# A nanobody interface with the ribosomal silencing factor RsfS

## The target and its site

The target was RsfS from Actinomycetota, a ribosomal silencing factor that hinders the joining of the two bacterial ribosomal subunits.

Target sequence: MPATKKAIEVANIAAAAAAEKLAENIIALDVTEPMPLTDVFLLASGRNERQVAAIADEIELKLHEAGIKYLRREGKETGRWILLDFGDVICHVMHEEDRMYYSLERLWKDCPVVKLDAVPTA

Starting nanobody (VHH) sequence: DVQLVESGGGLVQAGGSLRLSCAASGFTFDKGITYWGRQAPGKGREWVSGIISPGDIEAYASSVKGRFTISRDNAKNTLYLQMNNLKPEDTALYYCARYVRSRRTGEAYDYWGQGTQVTVSS

All structures and binding effects described here were computed, not measured. Residues are numbered sequentially along each chain, not by an antibody scheme.

The site on RsfS included a hydrophobic strand surface formed by F41, W81, L83 and I90, with the charged R72 and E74 nearby. It also took in a loop from T32 to P36 and a largely helical stretch from E97 to W108.

In the starting design, CDR2 residues I52, P54 and I57 covered the strand surface, while framework residues Y60 and K65 hydrogen-bonded to the backbone of the target loop. CDR1 and CDR3 met the helical stretch, where binder D110 formed a salt bridge with target R106.

## CDR3 and the helical stretch

Binding to the target was examined for the R101T variant, and the predicted result was a gain over the starting design. In CDR3, R101 had rested against target M100 and Y101 and hydrogen-bonded to target S103. Threonine gave up those contacts, kept the main-chain bond to target Y101, and added hydrogen bonds to the backbone of M100 and Y101. Its short hydroxyl side chain probably suited this accessible backbone better than a long, flexible arginine. Binder K31 also gained a salt bridge to target D98, and R101T was carried forward.

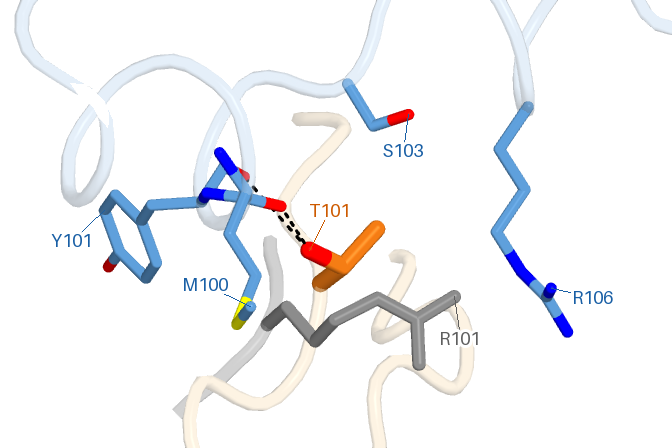
R101T beside target M100, Y101, S103 and R106, with the old side chain in gray, the new one in orange and target residues in blue. Here and below, any dashes link polar atoms that lie close in one sampled model; the text counts only contacts that most of the models share.

As I read the prediction, the pairing of Y99F and R103E in CDR3 was a loss for binding against the best design so far. Binder Y99 had touched target L107 and hydrogen-bonded to the backbone of S103 and L107, whereas phenylalanine merely lay against target S103 and R106. Glutamate at binder position 103 stayed on target Y101 but lost arginine's bond to the backbone of target E97. Both changes removed a hydrogen-bond donor, so this variant could not show which mattered, and neither was kept.

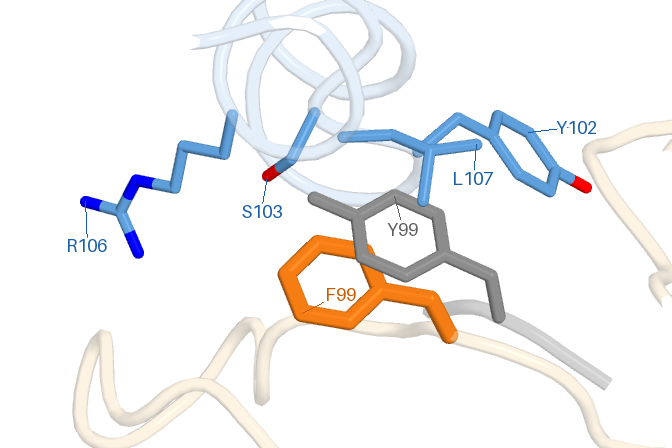
Y99F with target Y102, S103, R106 and L107.

For G55L in CDR2 with T101F in CDR3, the predicted outcome was a large loss of affinity. The backbone of binder G55 had bonded to target R72 and E74, and binder T101 to the backbone of target M100 and Y101. The variant could not be placed reliably on the target, leaving no new contacts to interpret. A bulky nonpolar group might have disrupted either polar attachment, and the pair was discarded.

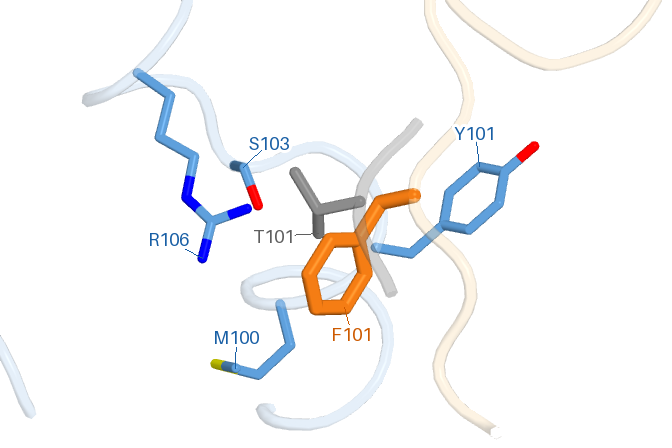
T101F with target M100, Y101, S103 and R106.

The modelled interaction between the target and the E107L variant suffered. This CDR3 position only grazed target R106 with either residue, so direct contacts explained little. Removing a negative charge near that arginine may have mattered, and binder Y99 also lost both its bonds to the target backbone. Glutamate was retained.

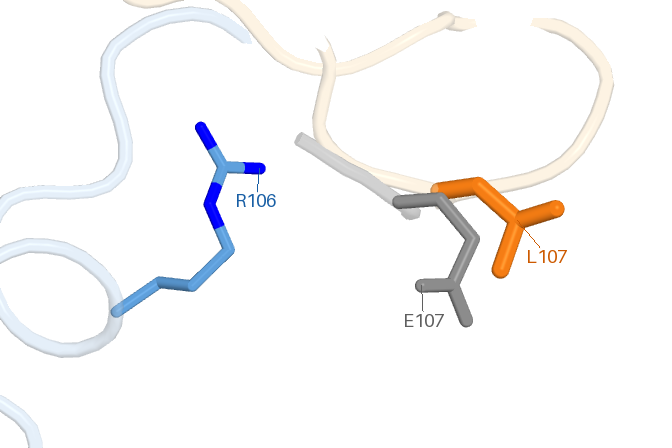
E107L with target R106.

## CDR2 and CDR3 across the site

Binding was next examined for I52L in CDR2 combined with T101R in CDR3, and the computed result was a loss relative to the best design so far. Leucine touched the same target residues as isoleucine: F41, W81, L104 and W108. Arginine kept its main-chain bond but replaced threonine's other hydrogen bonds with packing against target M100 and Y101. Reversal of the earlier gain was the likelier cause, although the effect of I52L alone remained unknown. Neither change was adopted.

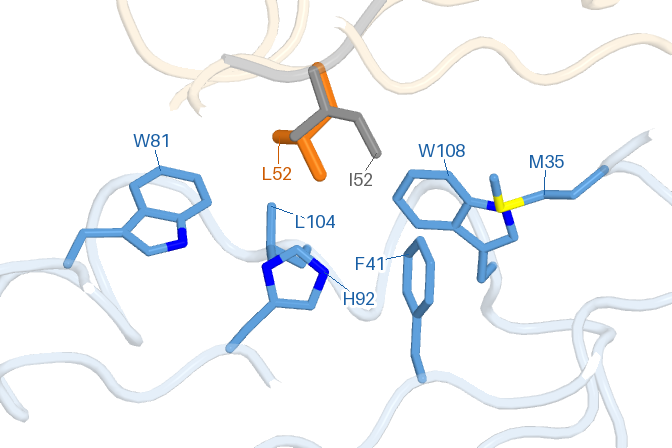
I52L among target M35, F41, W81, H92, L104 and W108.

In my reading, Y99F alone was a predicted loss for binding. Phenylalanine lay against target S103, R106 and L107 but could not reproduce tyrosine's hydrogen bonds to the backbone of S103 and L107. Because the side chains differ only by a hydroxyl, that group appeared to be valuable. The change was therefore unfavorable even without R103E, and tyrosine stayed.

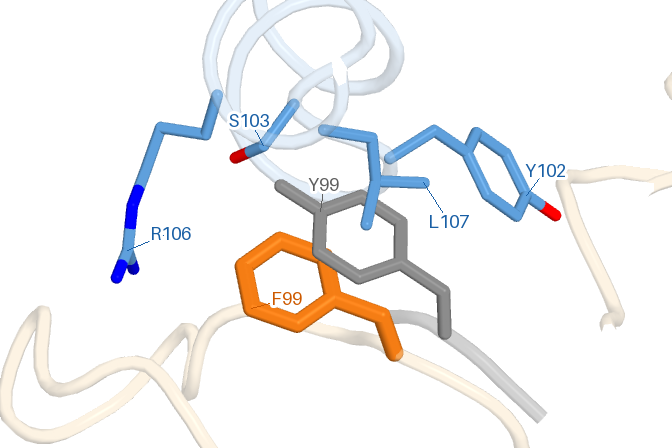
Y99F beside target Y102, S103, R106 and L107.

For Y99W, the predicted outcome was a loss of affinity. Tryptophan kept a bond to the backbone of target S103 and contacted R106 and L107, but the bond to the L107 backbone disappeared, as did the salt bridge from binder K31 to target D98. The larger ring, with its donor differently placed, seemed an incomplete substitute for tyrosine and was not kept.

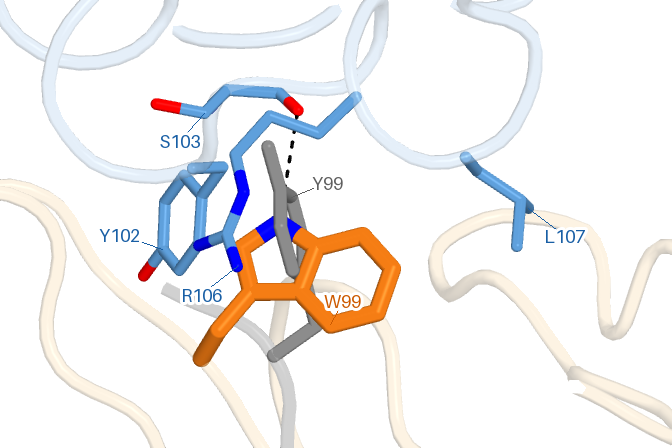
Y99W with target Y102, S103, R106 and L107.

The computed interaction between the target and the E58T variant weakened. Both side chains at this CDR2 position made only marginal contact with target M35 and P36, which did not explain the result. Farther away, binder Y99 lost its bond to the backbone of target S103, and binder V100 lost contact with target Y102. The change was set aside.

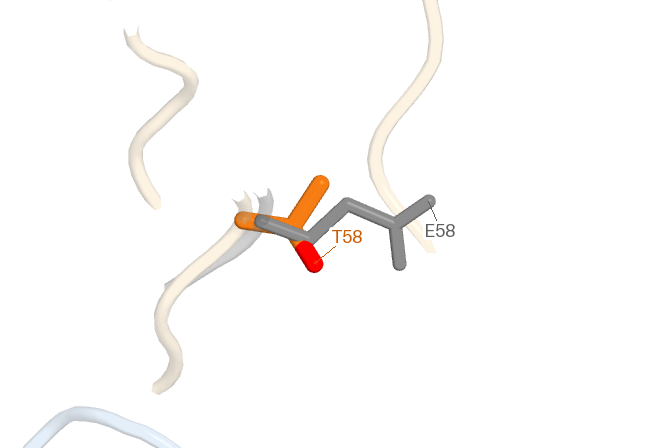
E58T, with no target residue near enough to be drawn.

## CDR1 and the target's aromatic residues

Binding was examined for the K31Y variant, and the predicted result was a gain over the best design so far. In CDR1, K31 had lain against target W81 and Y102 and formed a salt bridge with D98, but it also sat near the like charge of target R80. Tyrosine preserved both aromatic contacts and hydrogen-bonded to D98, while binder I33 gained contact with target W81. A neutral ring with a polar tip plausibly satisfied the aspartate without repelling the arginine. K31Y was carried forward alongside R101T.

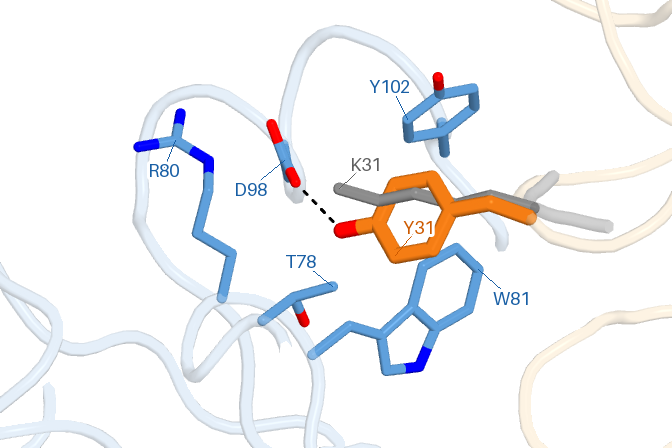
K31Y among target T78, R80, W81, D98 and Y102.

I read the nearby change I33Y as a large predicted loss for binding. Isoleucine had fitted among target W81, Y102, L104 and L107, whereas tyrosine reached only L107 and W108. Binder D30 and Y31 now met target K76, and binder Y99 lost its bonds to the target backbone. These shifts suggested that the ring was too large for the hydrophobic recess and displaced the surrounding loops. Isoleucine was retained.

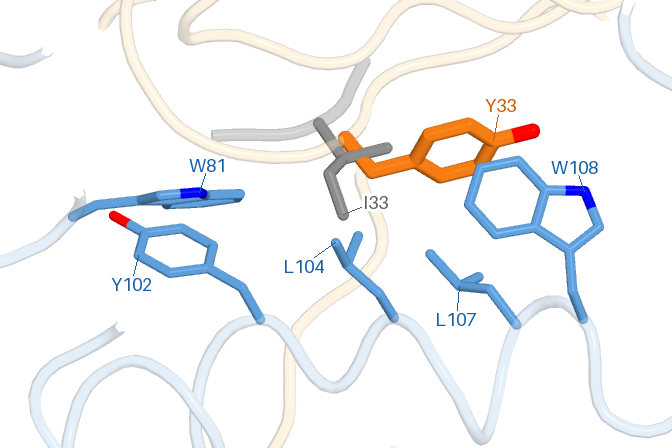
I33Y with target W81, Y102, L104, L107 and W108.

For Y31N, the predicted outcome was a steep fall in affinity. Tyrosine's contacts with target W81, Y102 and D98 all vanished, and asparagine touched only target K76. Although neutral and able to hydrogen-bond, it probably lacked the reach and nonpolar surface that both lysine and tyrosine had offered. Binder Y31 stayed.

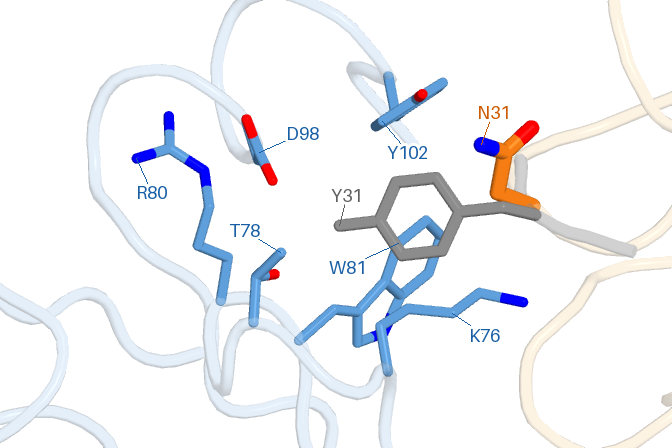
Y31N with target K76, T78, R80, W81, D98 and Y102.

## The strand surface and the surroundings of target R106

The modelled interaction between the target and the variant carrying I57L and V100G benefited. In CDR2, leucine kept isoleucine's contacts with target F41, L83 and I90 but not M35. In CDR3, glycine gave up valine's packing against target Y101 and Y102, and its backbone bonded to target R106. Binder Y99 also gained contact with target Y102 and R106, including a hydrogen bond to the latter. Glycine may have let CDR3 settle around that arginine, but neither change was tested alone. Both were carried forward.

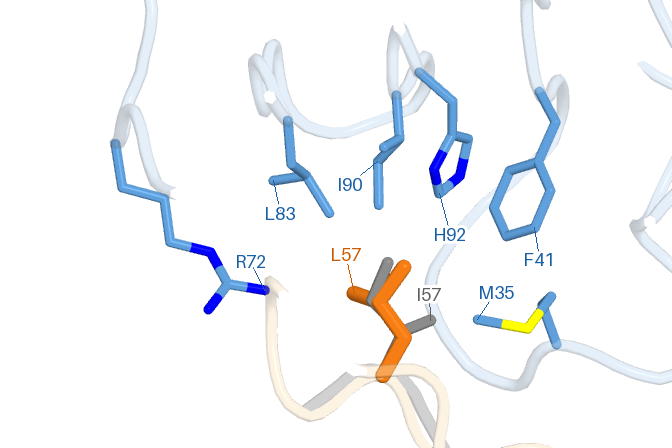
I57L among target M35, F41, R72, L83, I90 and H92.

Binding was examined for P54H in CDR2 with Y99E in CDR3, and the predicted result was a large loss relative to the best design so far. Binder P54 had rested on target E74, G75 and W81, while binder Y99 had engaged target Y102, S103, R106 and L107. No dependable arrangement of the complex emerged. Losing the tyrosine was a plausible cause, given the earlier changes there, but histidine might also have disturbed the compact fit of proline. Both were discarded.

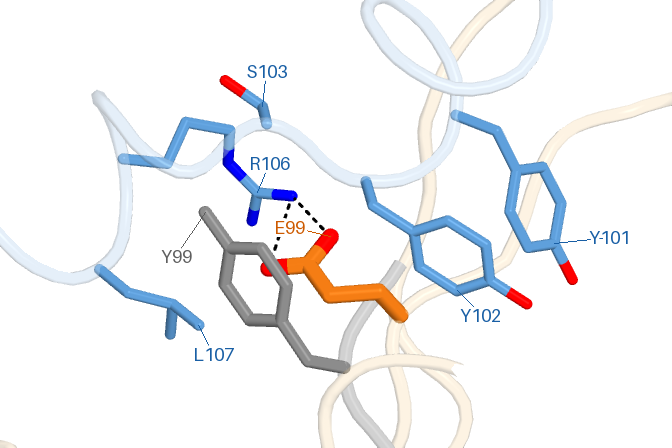
Y99E with target Y101, Y102, S103, R106 and L107.

As I interpret the calculation, T101R on its own was a predicted loss for binding. Threonine had by now been packing against and hydrogen-bonding to both target Y101 and R106. Arginine kept only the packing against Y101, and binder G100 lost its bond to target R106. Its length, and perhaps its charge near R106, seemed unsuitable, consistent with the earlier comparisons at this position. Threonine was kept.

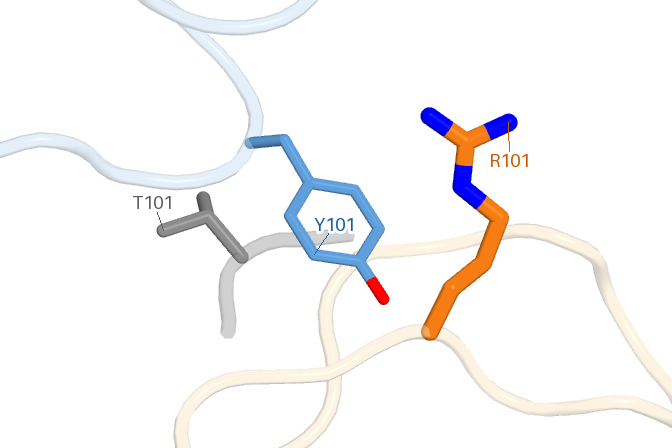
T101R beside target Y101, with the old binder superimposed on the new pose.

For G55D, the predicted outcome was a large loss of affinity. The glycine backbone had bonded to target R72 and E74, but the variant yielded no trustworthy model of the complex. Aspartate might have been repelled by target E74. However, the variant containing neutral G55L had fared similarly, albeit with a second change, so a need for glycine's small size or backbone freedom was the simpler inference. Glycine remained.

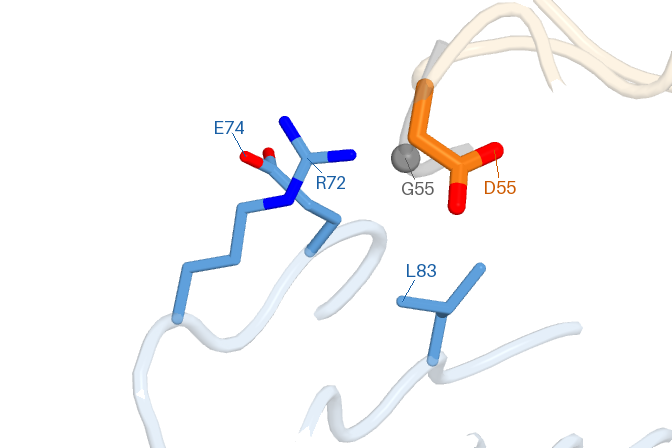
G55D with target R72, E74 and L83.

## The interface as a whole

The best design overall carried K31Y, I57L, V100G and R101T. It was predicted to bind far better than the starting nanobody, and its interface was modelled with confidence.

Final sequence: DVQLVESGGGLVQAGGSLRLSCAASGFTFDYGITYWGRQAPGKGREWVSGIISPGDLEAYASSVKGRFTISRDNAKNTLYLQMNNLKPEDTALYYCARYGTSRRTGEAYDYWGQGTQVTVSS

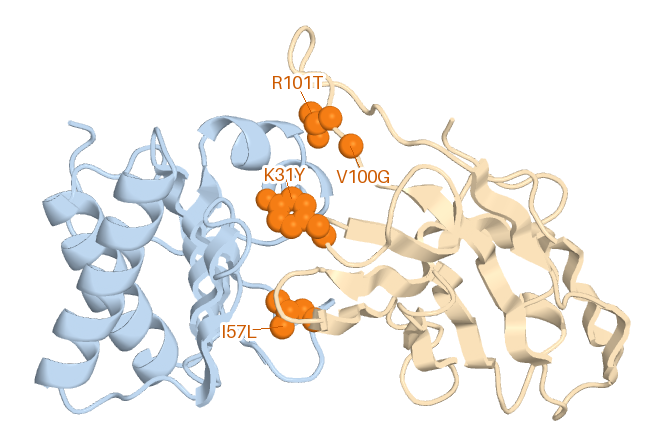
The final complex, with the target in pale blue, the binder in pale orange and side chains that differ from the start as orange spheres.

In CDR1, the predictions favored tyrosine at position 31, spanning target W81, Y102 and D98, and a compact aliphatic residue at 33. In CDR2, they favored glycine at 55, with hydrophobic I52, P54 and L57 covering the strand surface, although those three were never varied alone. Framework Y60 and K65 held the target loop and were left untested.

In CDR3, the predictions favored hydroxyl side chains able to reach the target backbone: tyrosine at 99 and threonine at 101. Together with G100, supported only in combination with L57, and the unchanged D110, these residues surrounded target R106. The models argued against a bulky ring at binder position 33, a short polar residue at 31, a side chain at 55, replacing the tyrosine at 99 and arginine at 101. They also favored keeping binder E58 and E107, whose replacement lowered predicted binding even though they scarcely met the target.